The target is a PRD domain-containing protein from Actinomycetota. The site is a mostly helical surface with adjoining loops, mixing hydrophobic and charged side chains, and the binder is a nanobody.

Target sequence: MTGDLTADAAAHAQITEEFADRLEMLEESGQVSKLARRLTELALADLAVSLDLRFTEENSAQFVTHLAIALTRINRGDPPIELSAVAEEEIAERTRERDAVARVMRDCAPVLERTVPDPEISYMTVHLCSIVDLQSEQGG

Starting nanobody: QVQLQESGGGLVQAGGSLRLSCAASGSISSSDLITWYRQAPGKQREWVATMVGSGSTIYASSVEGRFTLSRDNAKNTVYLQMNSLKPEDTAVYYCNLLDGDDEYWGQGTQVTVSS

Co-folded model of the target and the binder:
């Protein structure tokens, strides 16, 4: 990993504050590990800058939850999510989003001490595409 | 149980340099997440830089190009080299280590940059 995660302090602070209640609840319930929570915040800060997105509870609560749980699943060595062939076809040409997801998740792998399964990358790409499409429709 | 000890803070004139050290009482693993934060009086703690695993580093844009993280595994120590210091870098700097779910904090070291 070559320092590919990039964030500014303002984006990191905004994301940490915006999702604090959600991520704390998931951590306290055991659904999300503390490590995965910290990595989720860094990954979101990177994606916000690299894709010019703004993550809020209103537009991204499900994405944040799924990312934190996916990183926790990887951290614990649990079996990956299986994605349907229909869903794979729907995102087949979304290479910008797939590459961004792959980069942020694989940059976490050394600290998670596990490789990131390709189905997890595809799963999170579906969710990221929904956010990108929503923000494109609203005009940014 | 890991204990972290920061050192290397002090008073320096703008444009100067300091090297902060964070010494761990036990081994620092290549899978540990190591973060520096800073907190100026009356302000919220601000993220400065993170070393992710065995060599990836991420910097806040306000310090990128001026600050460099490194480590010496033989000494179980992480360094923050701070160059081209500005008065707005004045803060208490804290080292944080996350080993899985076990989080450790140092007590902080004061950096004061005079104009």

All structures and binding effects here are computed, and would need experiments to confirm them. Numbering is sequential along each chain, without an antibody scheme, and edited residues always belong to the nanobody.

In the starting model, CDR3 meets target Lys34, Leu35 and Arg38, CDR1 reaches target Glu113, and CDR2 and the framework cover a patch including target Leu5, Ala7, Leu42 and Val111.

The first mutant is Ser31Tyr/Thr35Ile/Ser56Leu. Ser31 hydrogen-bonds to target Glu113, Thr35 grazes target Arg38, and Ser56 rests against target Met1. Predicted affinity is much lower than for the starting design. No reliable pose emerges, so the cause is unclear.

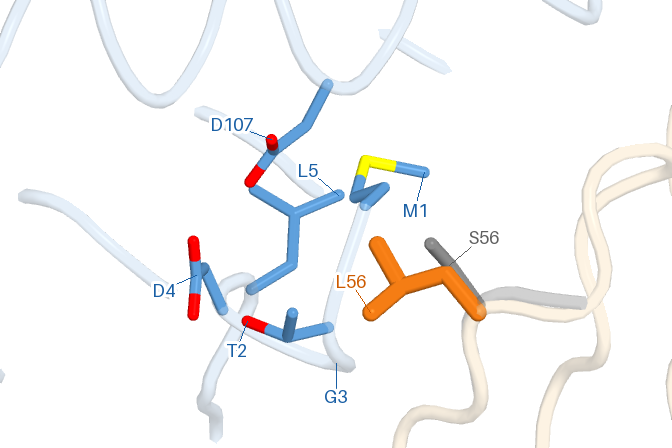
Ser56Leu near target Met1 and Leu5, with the old side chain gray, the new one orange and target residues blue. Throughout, dashed lines are the polar contacts of just the one model drawn; the text goes by what most predictions agree on, which may be fewer bonds.

Leu33Trp/Ser56Tyr/Glu103Asp changes a leucine lying against target Leu35 and Arg38, the serine on target Met1, and a glutamate salt-bridged to Arg38. The modelled interaction gets much weaker, and the binder's placement is uncertain. Added bulk or a shorter acid could be responsible.

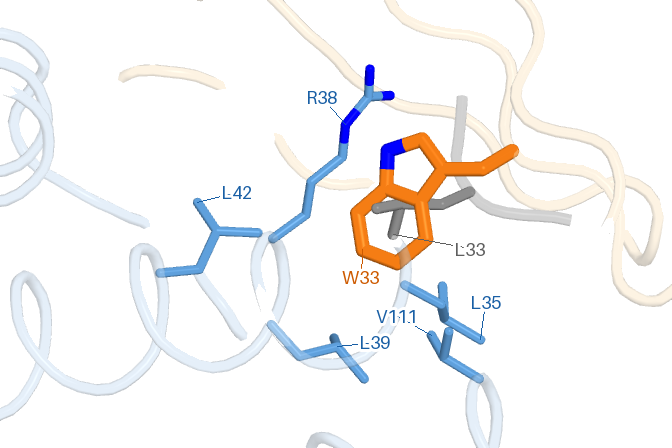
Leu33Trp beside target Leu35, Arg38 and Leu39.

Gly55Thr adds a side chain at a CDR2 position with no lasting target contact. It is predicted to stabilize the complex greatly, and becomes the best design so far. Thr55 only brushes target Thr2 and Gly3, which hardly explains the gain; perhaps replacing flexible glycine steadies the loop.

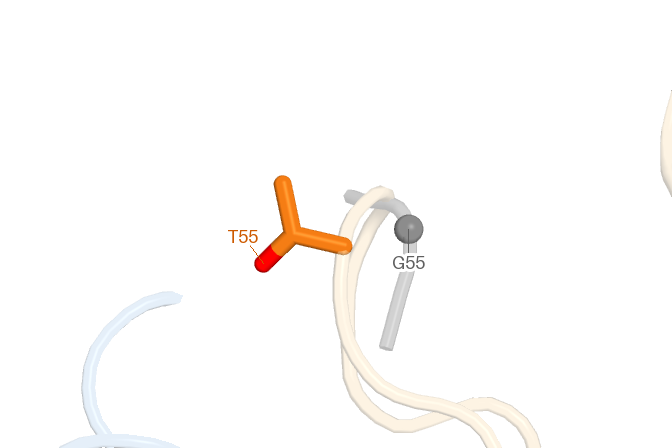
Gly55Thr, with no target residue near enough to draw.

On this background comes Leu33Val/Val52Arg/Thr57Pro. Leu33 contacts target Leu35, Arg38 and Leu39, Val52 contacts target Val111, and Thr57 skims target Gly3 and Leu5. Predicted affinity is higher, making this the best design so far and the base for further edits.

In a shifted pose, Arg52 forms a salt bridge with target Glu113 and a hydrogen bond to the Val111 backbone, while Thr55 bonds to the backbone of target Pro110. Val33 keeps only Leu35, Pro57 has no steady partner, and binder Ser31 and Trp47 release target Glu113 and His12, respectively. Arginine's reach and charge plausibly help, though no edit is isolated.

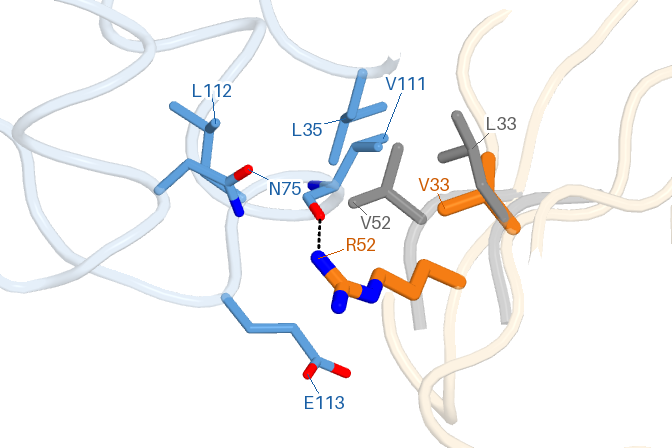
Val52Arg and Leu33Val with target Leu35, Val111 and Glu113.

Leu98Lys replaces a CDR3 leucine nestled against target Lys34, Leu35 and Arg38. It is predicted to destabilize the complex severely, leaving no dependable pose. Leucine's nonpolar fit is probably lost, and the two basic neighbors may repel lysine.

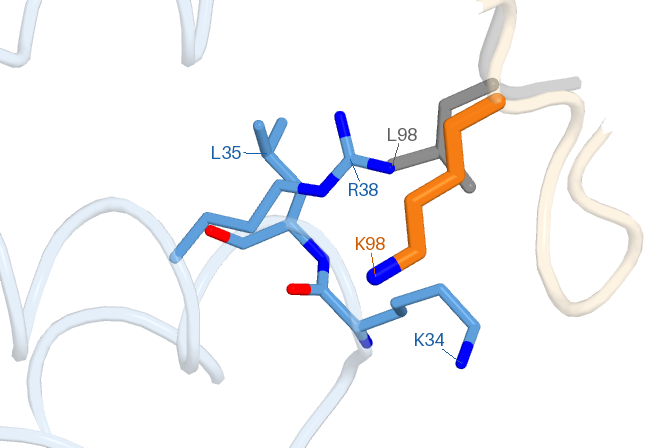
Leu98Lys among target Lys34, Leu35 and Arg38.

Thr35Glu/Asn96Tyr/Asp101Asn alters three polar residues: Thr35 lightly touches target Arg38, Asn96 hydrogen-bonds to it, and Asp101 bonds to the backbone of target Lys34. Predicted affinity falls far below that of the best design so far. The pose is unresolved, so crowding of Arg38 by tyrosine is only a guess.

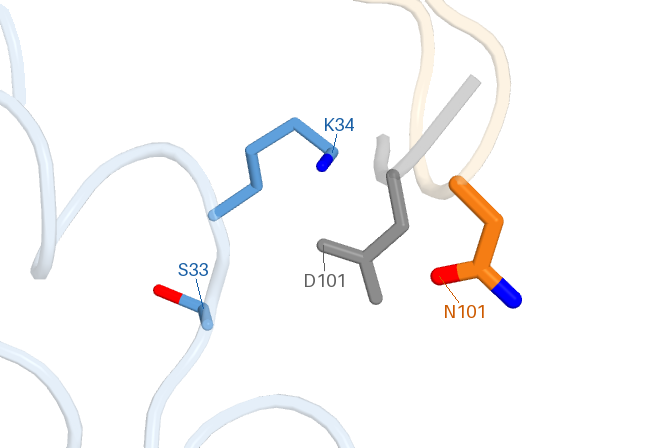
Asp101Asn beside target Ser33 and Lys34.

Next is Tyr59Trp/Asp101Leu/Glu103Ile. Tyr59 grazes target Leu5, Asp101 bonds to the target's Lys34 backbone, and Glu103 lies along Lys34 while pairing with target Arg38. The modelled interaction gets far weaker, with no trustworthy pose. Removing two acids from a basic patch likely costs electrostatic attraction.

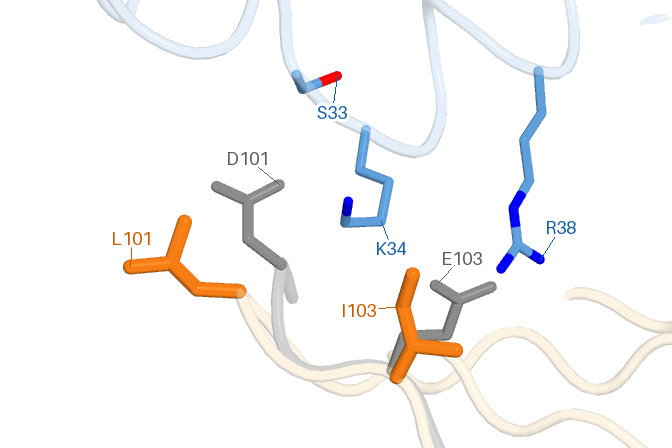
Asp101Leu and Glu103Ile near target Lys34 and Arg38.

Leu98Tyr puts an aromatic ring where leucine meets target Lys34, Leu35 and Arg38. Predicted affinity is much lower, and the binder cannot be placed reliably. Tyrosine is uncharged, which suggests that shape or polarity matters here too.

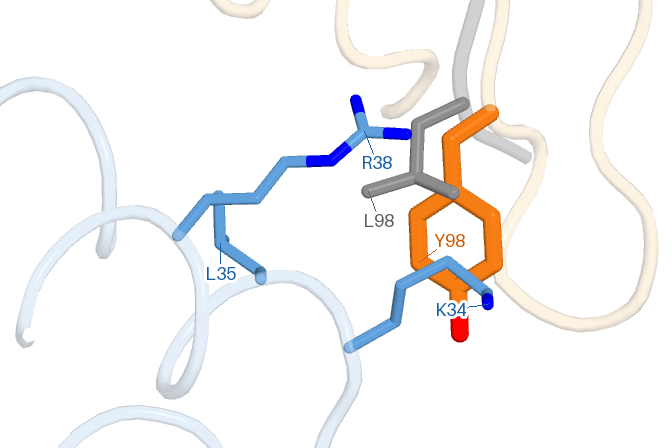
Leu98Tyr with target Lys34, Leu35 and Arg38.

Arg52Asp reverses the charge of the residue holding target Val111 and Glu113. This is predicted to destabilize the complex greatly. The nanobody adopts a different pose, where Asp52 hydrogen-bonds to target His66 and pairs with target Arg73. A short acid presumably cannot replace arginine beside Glu113, and new contacts elsewhere need not compensate.

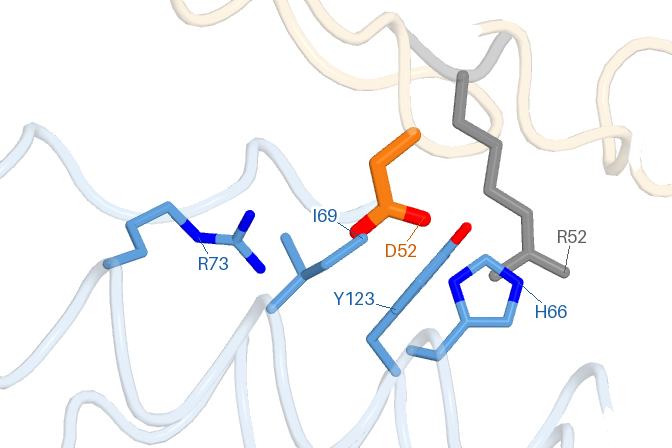
Arg52Asp with target His66, Ile69 and Arg73.

In Thr50Pro/Thr55Ile/Tyr59Ile, the original residues respectively contact target Val111, bond to the target's Pro110 backbone and brush target Leu5. The modelled interaction weakens sharply. Pro50 scarcely reaches Val111, Ile55 touches Pro110 without the hydrogen bond, and Ile59 has no steady contact. Losing the Thr55 hydroxyl or distorting the backbone with proline may contribute.

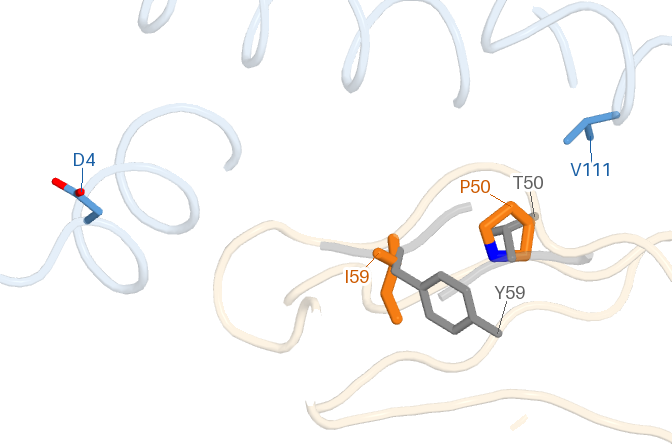
Tyr59Ile and Thr50Pro with target Asp4 and Val111.

Ser30Asp/Val33Phe/Ile34Met reworks CDR1, where Ser30 skims target Glu113, Val33 rests on target Leu35, and Ile34 has no regular partner. Predicted affinity is far lower. The pose changes, with Phe33 against target Arg38 and Leu42 and neither Asp30 nor Met34 engaged. The large ring may not fit the earlier arrangement.

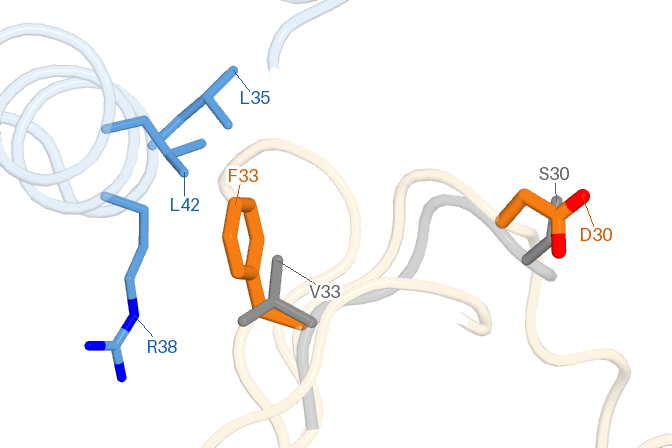
Val33Phe and Ser30Asp with target Leu35, Arg38 and Leu42.

Gly53Leu/Ser56Ile/Pro57Ala changes CDR2, where Gly53 grazes target Glu113, Ser56 grazes target Met1 and Pro110, and Pro57 makes no lasting contact. The modelled interaction gets much weaker. Ile56 brushes Pro110, Ala57 brushes target Asp4, and Leu53 is unengaged. Such faint contacts do not explain the loss; altered loop shape might.

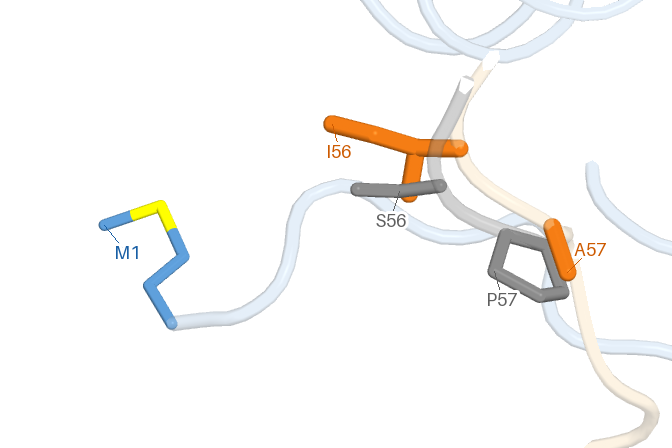
Ser56Ile and Pro57Ala near target Met1.

Asn96Lys replaces the amide that hydrogen-bonds to target Arg38. This single edit is predicted to destabilize the complex strongly, and no clear pose results. Lysine cannot accept that bond and probably brings like charges together.

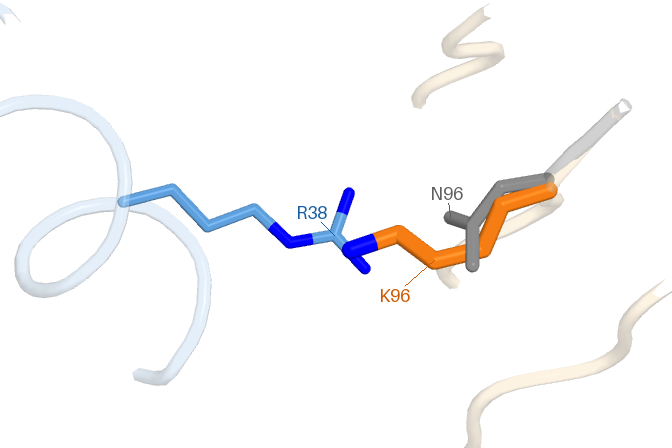
Asn96Lys beside target Arg38.

Thr35Asn/Gly53Lys/Asn96Thr changes the same Arg38 partner, along with Thr35 and Gly53, which lightly touch target Arg38 and Glu113, respectively. Predicted affinity is much lower, and the geometry is uncertain. Threonine may be too short to keep the bond, but the other edits could also matter.

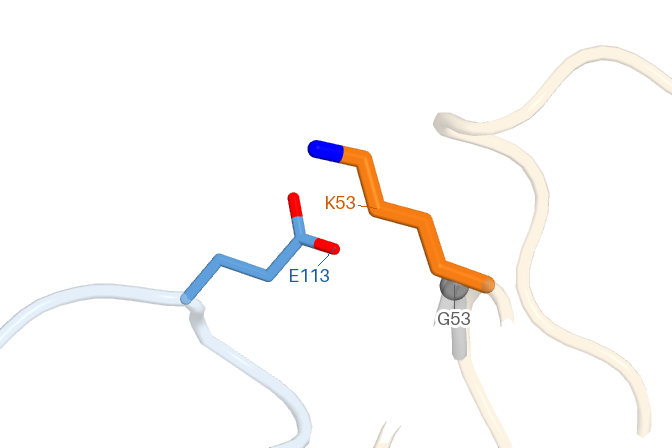
Gly53Lys near target Glu113.

Val33Leu/Arg52Val/Ser56Gly restores two starting residues and trims a serine. Val33 touches target Leu35, Arg52 holds target Val111 and Glu113, and Ser56 skims target Met1 and Pro110. The modelled interaction becomes far weaker. In a shifted pose Leu33 touches more of the target, but Val52 merely rests on Val111, Gly56 is unengaged, and Thr55 loses its hydrogen bond. Extra packing apparently cannot replace the polar contacts.

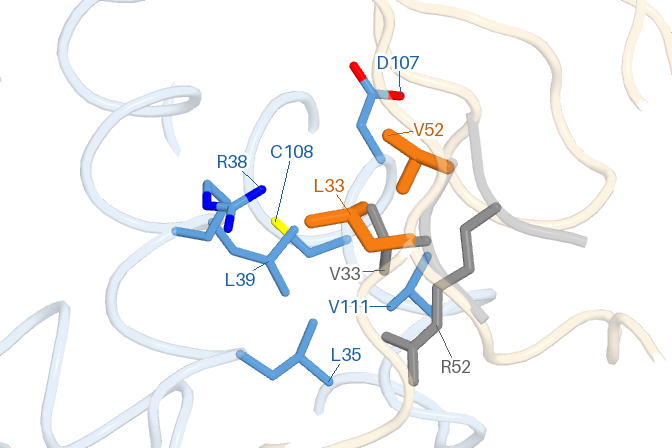
Arg52Val and Val33Leu with target Leu35, Arg38, Leu39 and Val111.

Arg52Asn/Tyr59Ser/Glu103Asp shortens the salt-bridge partners of target Glu113 and Arg38, plus the tyrosine grazing target Leu5. Predicted affinity drops steeply. Asp103 retains its bridge and Ser59 makes only light contacts, while Asn52 keeps the bond to target Val111 without bridging to Glu113. The missing charge is a plausible cause, although binder Leu98 also loses contact with Arg38.

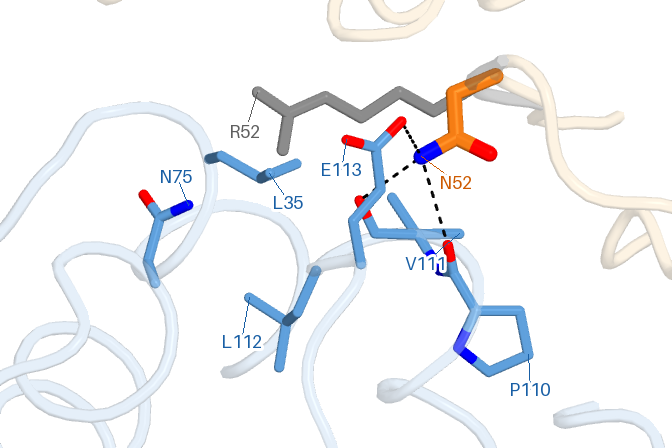
Arg52Asn near target Pro110, Val111 and Glu113.

Arg52Tyr/Asn96Glu/Asp101Gln replaces residues that hydrogen-bond to target Val111, Arg38 and Lys34, respectively. The mutant is predicted to destabilize the complex heavily and yields no credible pose. Disturbing both CDR2 and CDR3 may outweigh any attraction between Glu96 and Arg38.

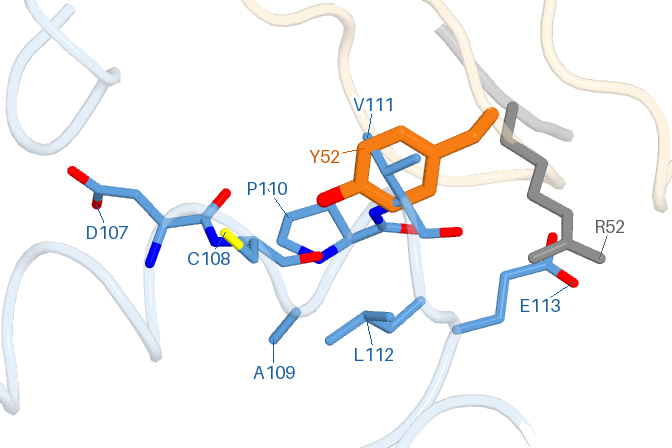
Arg52Tyr beside target Pro110, Val111 and Glu113.

Leu98Phe keeps a hydrophobic residue where leucine contacts target Lys34, Leu35 and Arg38. Predicted affinity is far lower than for the best design so far, with no well-defined pose. Since lysine, tyrosine and phenylalanine all fare poorly, leucine's compact, branched shape seems important.

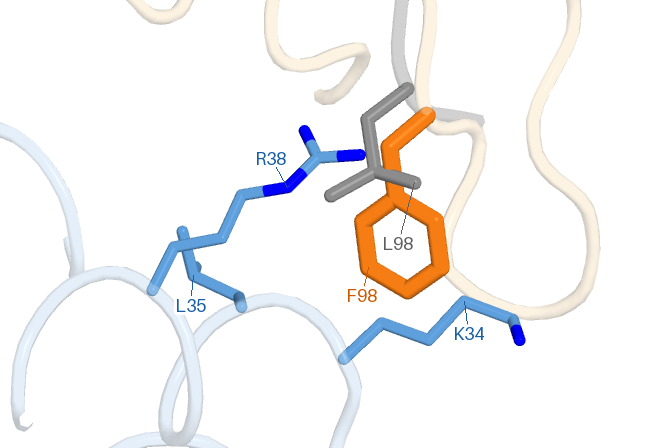
Leu98Phe among target Lys34, Leu35 and Arg38.

The best design overall carries Leu33Val/Val52Arg/Gly55Thr/Thr57Pro, with a confidently modelled interface and much higher predicted affinity than the start.

Final sequence: QVQLQESGGGLVQAGGSLRLSCAASGSISSSDVITWYRQAPGKQREWVATMRGSTSPIYASSVEGRFTLSRDNAKNTVYLQMNSLKPEDTAVYYCNLLDGDDEYWGQGTQVTVSS

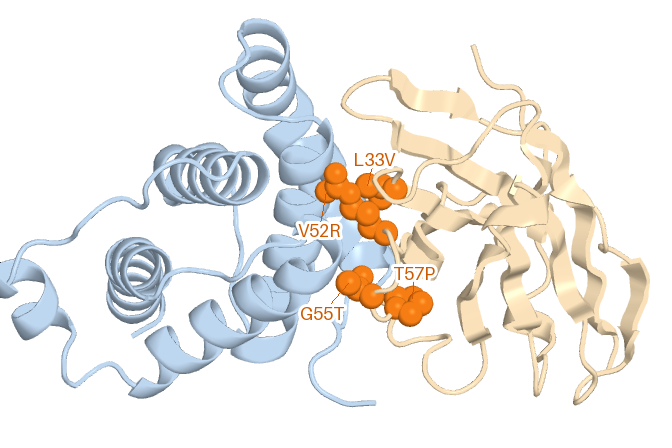
The final complex, with the target pale blue, the nanobody pale orange and side chains that differ from the start as orange spheres.

The predictions favor a binder that holds two patches. At target Lys34, Leu35 and Arg38, they favor a CDR3 with leucine at 98, a hydrogen-bond acceptor such as asparagine at 96, and acids at 101 and 103, although those acids are only tested in combined edits. At target Pro110, Val111 and Glu113, they favor a CDR2 with a long, positive arginine at 52 and threonine at 55, both bonding to the target backbone. Binder Val33, Trp47, Thr50 and Ile58 supply the surrounding packing.

The clearest things to avoid in the binder are aromatic rings or lysine at 98, lysine at 96, and aspartate at 52. Combined edits also suggest caution with large rings at 33 and with reshaping CDR2, even where it hardly meets the target.